The target is the reverse transcriptase zinc-binding domain-containing protein from Brachypodium distachyon.

Target sequence: MAWLHDEGLSEDATCPLCNQELETIDHLLQCPFSRSLWFDALSIFGWGFWTPSPLATLKCWWTDFLSIRGPARKKASSVVLLILREIWLERNCLIFRNIDRPRHIILDGIRLEVARWKEVGLLRD

Starting minibinder: NEEEELIEEAEEQLKALKLLFGPDYPEVAKILEKVAKKKKKKIKNDEDFIEVTAEILEIVLEMMINGQKQNIKKEEEEEEEQ

The two are predicted to dock like this:
């Protein structure tokens, strides 16, 4: 329920990354900005093929992605969670600080966080 | 033992969710303990694992979207002073 005349409701309902669609769980995969980030981030790990389609739902995409088994599944799922967090952080930067970060900075942040996770044992090779 | 391995993998994903989102969203950690305990009992095979972990992720993301809505309103109302 979006009210274009009430910035509070409009802010809560419309995706701040694209300003075109409602911000929903599935939109975190479908948004043009998010899809660009999904591709770049997944490509770091050679998984660009798994970039969500513009019509992806979280459940269907997660199902397809997790059909990979064993050690690769655990690493892959962890990377997905990191990407979702980075999308969320970038969204917050736009809303609260009116800052959009260069793509390479976002990707370097993902690489750094992966390294931190390996150091503390949350991600296995 | 495949069932035990799937449950352990789900628990590792829950730890990751708590690490990534729990500091900013304390209710995420609380809800994950409650919901995950019930849903992990349903994991018998890969299909269950996928369904359960998808449901848990959806709950976390929905809480974040709704919680962010509240934070934005509060920030705008108390911009000058805390």
């Amino acid at each position: 329920m979006a009210w274009l005349h009430d910035e509070g409701l409009s802010e809560d309902a419309t995706c701040p990354l694209c300003n075109q669609e409602l911000e929903t769980i599935d939109h975190l995969l479908q948004c043009p900005f998010s899809r660009s980030l999904w591709f770049d981030a997944l490509s770091i790990f050679g998984w660009g093929f798994w970039t969500p389609s513009p019509l992806a739902t979280l459940k269907c995409w997660w199902t397809d992605f997790l059909s990979i088994r064993g050690p690769a599944r655990k690493k892959a799922s962890s990377v997905v969670l990191l990407i979702l967090r980075e999308i969320w952080l970038e969204r917050n930067c736009l809303i609260f600080r009116n800052i959009d970060r260069p793509r390479h900075i976002i990707l370097d942040g993902i690489r750094l966080e992966v390294a931190r996770w390996k150091e503390v044992g949350l991600l296995r090779d | 033992n495949e069932e035990e391995e799937l449950i352990e993998e789900a628990e590792e994903q829950l730890k990751a969710l708590k690490l990534l989102f729990g500091p900013d969203y304390p209710e995420v950690a609380k809800i994950l303990e409650k919901v995950a305990k019930k849903k992990k009992k349903k994991i018998k095979n890969d299909e269950d694992f996928i369904e359960v972990t998808a449901e848990i992720l959806e709950i976390v993301l929905e809480m974040m979207i709704n919680g962010q809505k509240q934070n934005i309103k509060k920030e705008e109302e108390e911009e000058e002073e805390q």

None of these binders has been made or assayed, so all structures and effects on binding are predictions.

Trial 1 takes the starting design as the template, meaning the best design so far, and makes Ala54Pro, Glu62Asp and Glu76Lys in the binder's helix 3. Ala54 lies against the target's Trp62, Glu62 touches the target's Ile25, and Glu76 has no steady partner. The predicted effect is strongly negative. Both contacts survive and Pro54 adds the target's Lys59, but the binder's helix 1 loses several interactions. Proline cannot donate a backbone hydrogen bond, so it may distort helix 3.

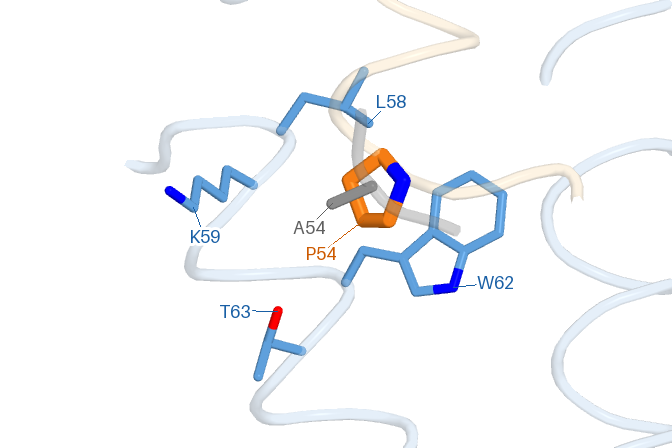
Ala54Pro near Lys59 and Trp62, with the old side chain in gray, the new one in orange and target residues in blue. The close-ups each come from a single predicted structure, whose polar contacts are dashed; the text follows the consensus of the predictions, so the two can differ.

Trial 2 combines Glu9Gln in helix 1 with Asp46Trp in helix 3. Both original residues form salt bridges with the target's Arg73, and Asp46 also pairs with its Arg69. Here the predicted effect is negative. Gln9 rests against the target's Lys74 and Trp46 against its Leu66 and Arg73, which probably cannot make up for the lost charge pairing.

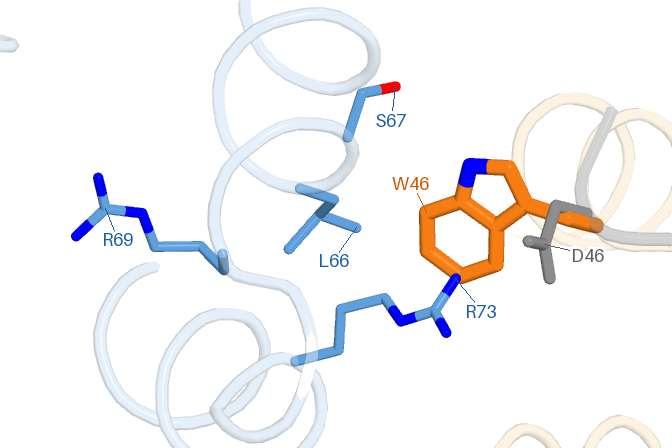
Asp46Trp beside the target's Leu66, Arg69 and Arg73.

In trial 3 the substitutions are Leu17Val, Glu58Ala and Ile65Val. On the target, Leu17 touches Leu81, Glu58 touches Ile25, and Ile65 spans Thr24, Ile25 and Trp88. The result is a strongly negative predicted effect. Val17 keeps its partner, but Ala58 only grazes the surface and Val65 retains just Trp88. The shorter side chains likely leave the target's Ile25 poorly covered.

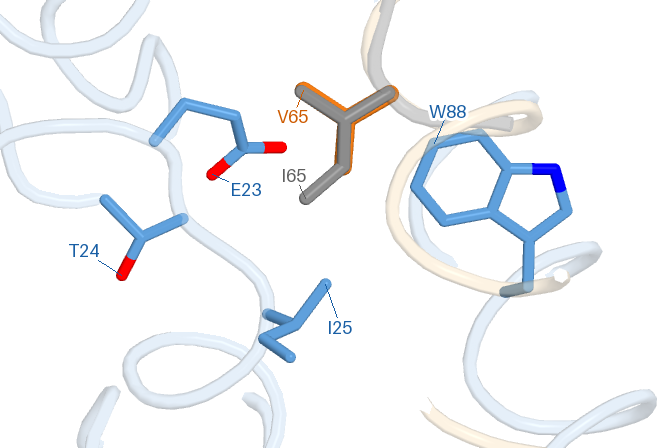
Ile65Val near the target's Thr24, Ile25 and Trp88.

Trial 4 tests Asp46Ser, Met64Gly and Glu76Asp. Asp46 pairs with the target's Arg69 and Arg73, Met64 lies against its Trp88, and Glu76 has no partner. The predicted effect comes out negative. Ser46 makes no lasting contact and Gly64 hardly reaches Trp88. Either loss could matter, as could glycine's tendency to weaken a helix.

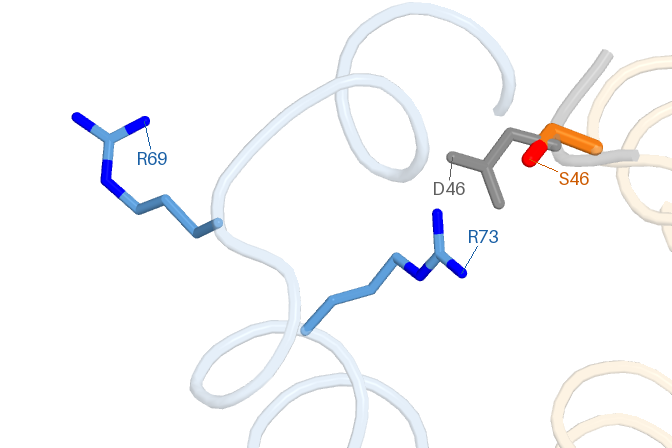
Asp46Ser near the target's Arg69 and Arg73.

Trial 5 introduces Ala16Ile in helix 1, where alanine touches the target's Trp117, and Glu79Pro in a loop with no steady target contact. The predicted effect is positive, and this design becomes the template. Ile16 keeps Trp117 and also reaches the target's Leu81, while Pro79 gains no partner. Fuller hydrophobic packing is the likelier explanation, although the substitutions are not tested apart.

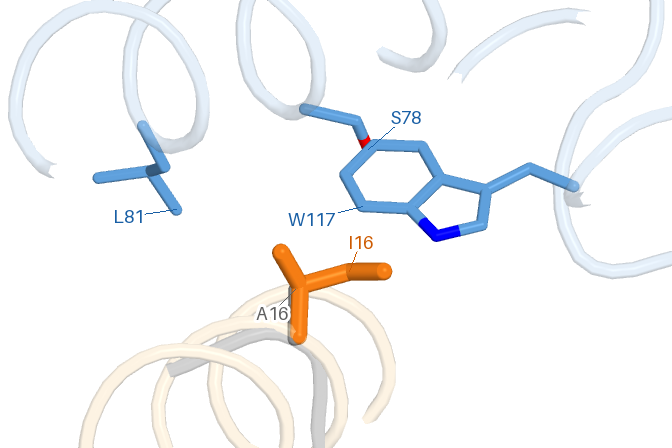
Ala16Ile among the target's Ser78, Leu81 and Trp117.

Trial 6 makes Gln13Arg, Ile65His and Gln68Met. On the target, Gln13 touches Trp62, Ile65 covers Thr24, Ile25 and Trp88, and Gln68 meets Trp88 and Phe96 while hydrogen bonding to Asn92. Together they have a negative predicted effect. Arg13 hydrogen bonds to the target's Ser77, Ser78 and Lys74 backbone, and His65 to its Glu23 backbone, but each leaves a tryptophan. Met68 loses the Asn92 bond. The new polar contacts may be a poor trade for that packing.

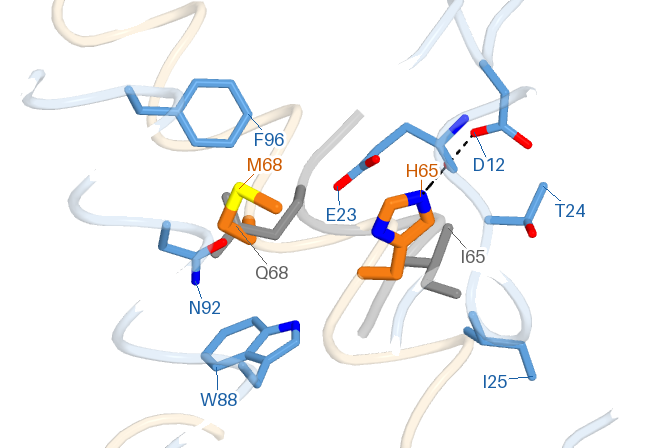
Ile65His and Gln68Met near the target's Glu23, Ile25, Trp88, Asn92 and Phe96.

Phe49Tyr and Gln68Thr, both in helix 3, make up trial 7. Phe49 rests against the target's Leu66 and Arg73, and Gln68 against its Trp88, Asn92 and Phe96. The predicted effect is neutral, so the template stays. Tyr49 keeps Arg73, while Thr68 keeps Phe96 and hydrogen bonds to the target's Arg91. One polar partner may be standing in for another.

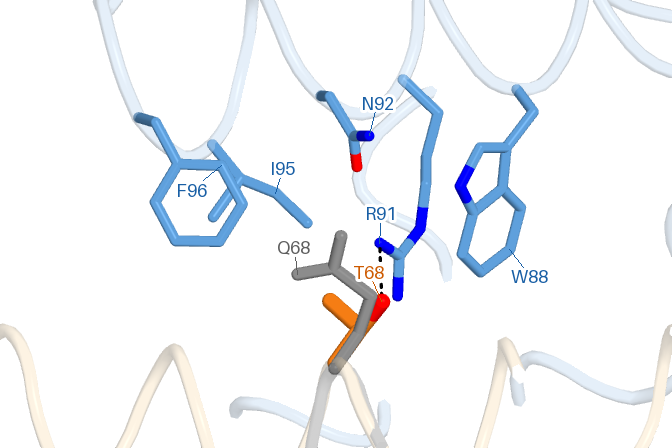
Gln68Thr near the target's Arg91, Asn92 and Phe96.

Trial 8 alters helix 1 with Glu2Ile, Leu6Glu and Phe21Glu. Glu2 forms a salt bridge with the target's Arg69, Leu6 brushes its Arg73, and Phe21 lies against its Arg85. For this set the predicted effect is strongly negative. Ile2 and Glu21 have no steady partners, and Glu6 still only brushes Arg73. Losing the ring beside Arg85 is a plausible cause, since the acid forms no salt bridge in exchange.

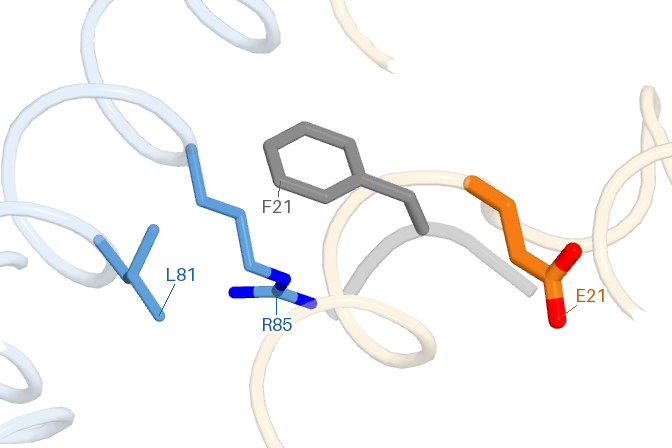
Phe21Glu near the target's Leu81 and Arg85.

Trial 9 brings Glu9Ser, Asp46Arg and Leu57His. Both acids pair with the target's Arg73, Asp46 also with Arg69, and Leu57 in helix 3 sits among the target's Leu58, Trp62, Leu81 and Leu84. A strongly negative predicted effect follows. The salt bridges disappear, Arg46 puts a like charge beside Arg73, and His57 keeps only Trp62 and Leu81. Repulsion and a polar ring in a hydrophobic pocket could both contribute.

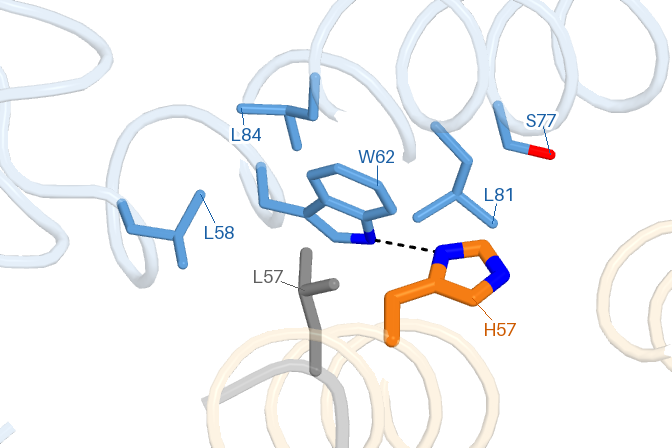
Leu57His among the target's Leu58, Trp62, Leu81 and Leu84.

Trial 10 pairs Glu9Asp with Glu58Phe. Glu9 bridges to the target's Arg73 and touches its Lys74, while Glu58 touches its Leu58. The predicted effect is negative. Asp9 switches its salt bridge to Lys74, and Phe58 moves to the target's Ile25. Aspartate may be too short to reach Arg73, though the bulky ring could also be responsible.

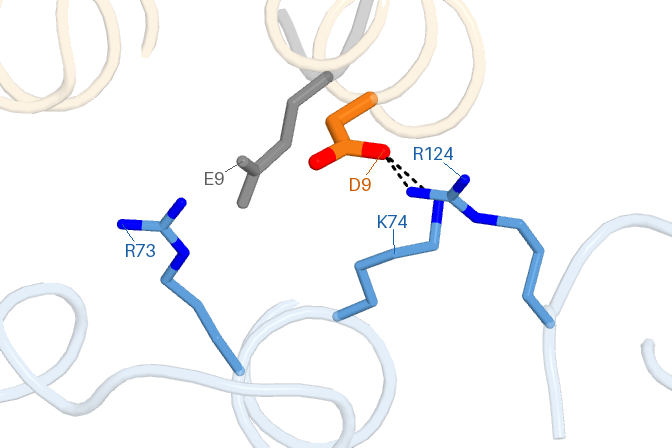
Glu9Asp near the target's Arg73 and Lys74.

Trial 11 tries Glu2Gln and Glu51Leu. Glu2 pairs with the target's Arg69, and Glu51 in helix 3 only skims its Lys59. The predicted effect is negligible, and the template is kept. Neither new residue has a steady partner, which suggests that these acids contribute little.

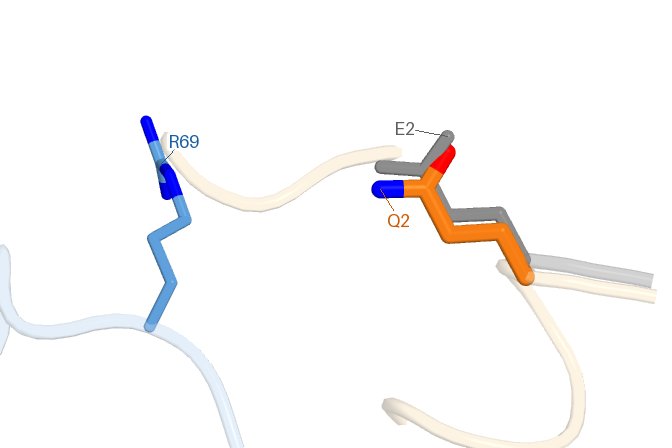
Glu2Gln near the target's Arg69.

Trial 12 makes Glu51Phe, Asn71Thr and Glu76Gln in helix 3. Glu51 skims the target's Lys59, and the other two have no lasting target contact. This combination has a positive predicted effect and becomes the template. Thr71 now meets the target's Phe96, Phe51 still only skims Lys59, and Gln76 stays free. The binder's Glu58 also gains a salt bridge to Lys59. The added contacts may explain the gain, but no substitution can be credited alone.

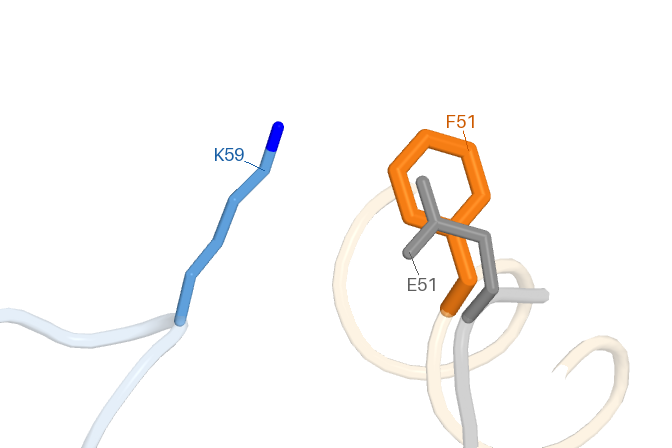
Glu51Phe near the target's Lys59.

In trial 13, Phe21Arg joins Ile50Val and Gln68Met. On the target, Phe21 touches Arg85, Ile50 touches Thr63 and Leu66, and Gln68 lies against Trp88, Ile95 and Phe96 with a hydrogen bond to Asn92. The predicted effect proves negative. Val50 keeps its partners and adds Trp62, Met68 loses the hydrogen bond, and Arg21 leaves Arg85. The binder's Leu20 also loses several contacts, perhaps because the neighboring arginine is repelled by the target's Arg85.

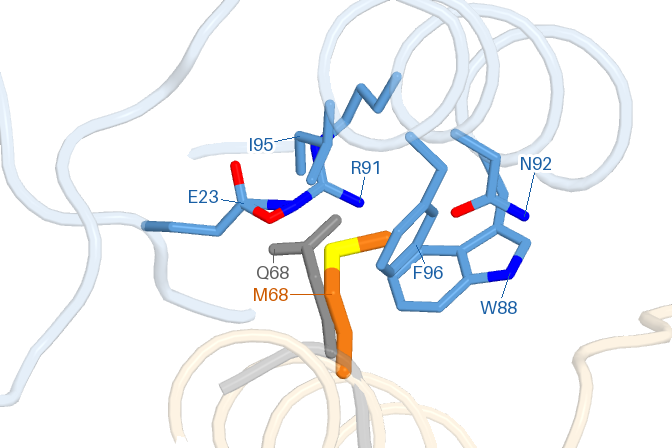
Gln68Met near the target's Trp88, Arg91, Asn92 and Phe96.

Trial 14 places Glu8Asp, Gln13Met and Phe21Tyr in helix 1. Glu8 has no steady partner, Gln13 hydrogen bonds to the target's Ser77, and Phe21 rests against its Arg85. Their joint predicted effect is negative. Asp8 stays free, Met13 trades the Ser77 bond for contact with the target's Trp62, and Tyr21 adds hydrogen bonds to the target backbone at Leu81 and Arg85. Position 13 may be best served by glutamine's neutral amide.

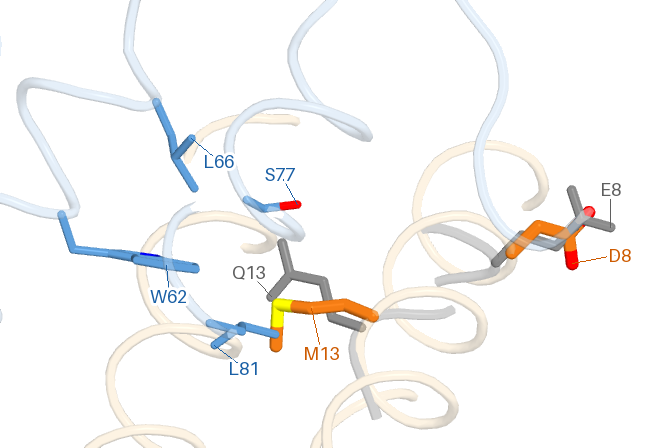
Gln13Met and Glu8Asp, with the target's Trp62, Leu66, Ser77 and Leu81.

Trial 15 combines Phe21Tyr, at the target's Arg85, with Glu77Lys, at a helix 3 position without a target partner. Again the predicted effect is negative. Tyr21 makes the same backbone hydrogen bonds and Lys77 gains no contact, so the contacts do not explain the decline. Tyrosine is common to both trials and may fit less well than phenylalanine.

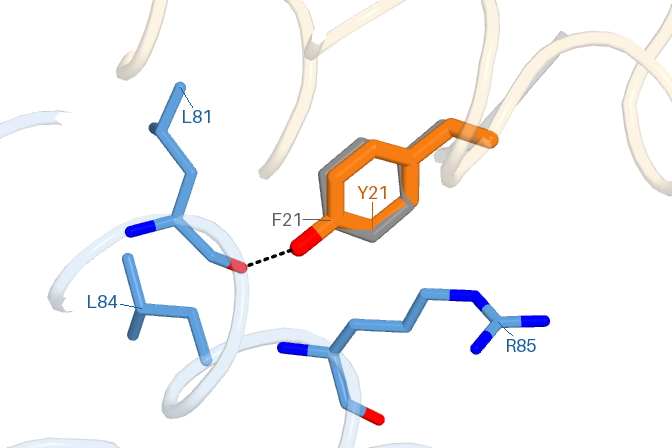
Phe21Tyr near the target's Leu81 and Arg85.

Trial 16 consists of Leu20Met and Asp46Glu. Leu20 in helix 1 nestles among the target's Leu81, Leu82, Arg85 and Trp117, and its backbone hydrogen bonds to Arg85. Asp46 pairs with the target's Arg73. The predicted effect is strongly negative. Both replacements keep these interactions, and small shifts elsewhere hardly account for so large a drop. The longer, more flexible side chains may fit less precisely.

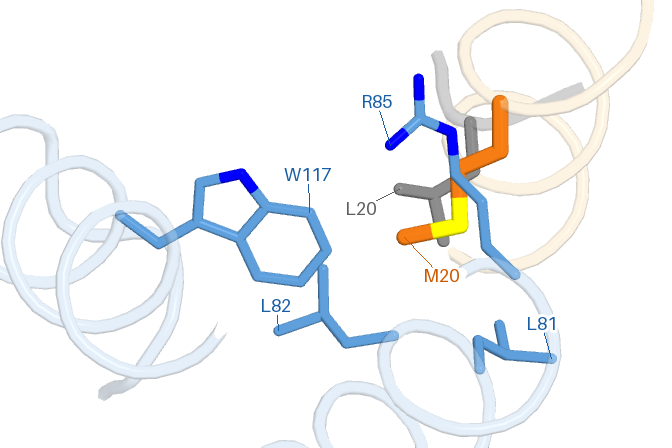
Leu20Met among the target's Leu81, Leu82, Arg85 and Trp117.

Trial 17 makes Leu61Ile and Met64Gln in helix 3. Leu61 touches the target's Ile25, Leu58 and Leu84, and Met64 its Trp88. The pair has a negative predicted effect. Ile61 loses Leu58, and Gln64 hydrogen bonds to Trp88 while the binder's Tyr25 loses its hold on that ring. Disturbed packing at either site could be the cause.

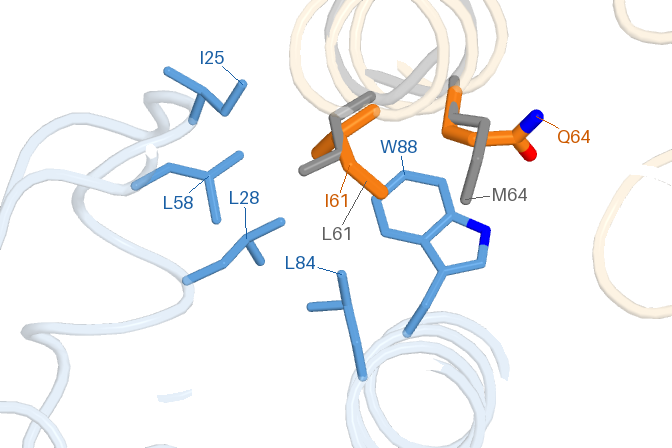
Leu61Ile and Met64Gln near the target's Ile25, Leu58, Leu84 and Trp88.

The best design overall is the template from trial 12, carrying Ala16Ile, Glu51Phe, Asn71Thr, Glu76Gln and Glu79Pro. It has a confidently modelled interface and is predicted to improve on the start.

Final sequence: NEEEELIEEAEEQLKILKLLFGPDYPEVAKILEKVAKKKKKKIKNDEDFIFVTAEILEIVLEMMINGQKQTIKKEQEEPEEQ

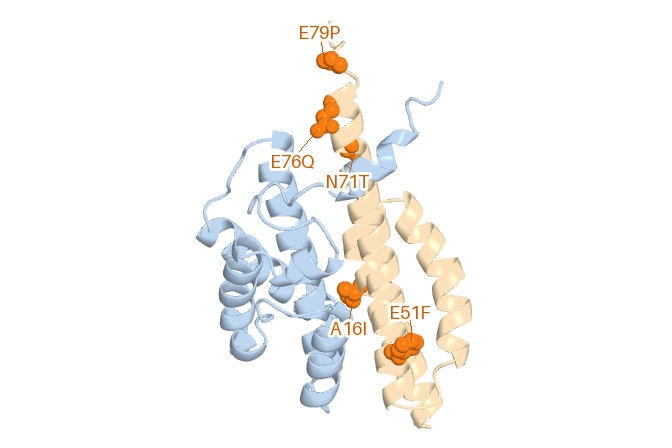
The final complex, with the target in pale blue, the binder in pale orange and the changed side chains as orange spheres.

The predictions favor close hydrophobic packing from helices 1 and 3, though every trial changes several residues, so individual preferences are inferred. The binder's Ile16, Leu17 and Leu20 cover the target surface around Leu81 and Trp117, and Phe21 lies against the target's Arg85. Binder Ala54, Leu57 and Leu61 fill the patch formed by the target's Ile25, Leu58, Trp62 and Leu84. Binder Tyr25, Met64 and Ile65 surround the target's Trp88, and Thr71 and Ile72 extend to its Phe96.

Among polar residues, the predictions favor binder Glu9 and Asp46 facing the target's Arg73, Glu58 near its Lys59, Gln13 at its Ser77, and a hydrogen-bonding side chain at binder position 68. Binder positions 2 and 51 appear tolerant. The changes to avoid are proline or glycine in the contacting part of helix 3, smaller or polar residues at the hydrophobic positions, and positive charge beside the target's arginines. Even conservative substitutions at binder positions 20, 21 and 46 appear only in designs predicted to do worse.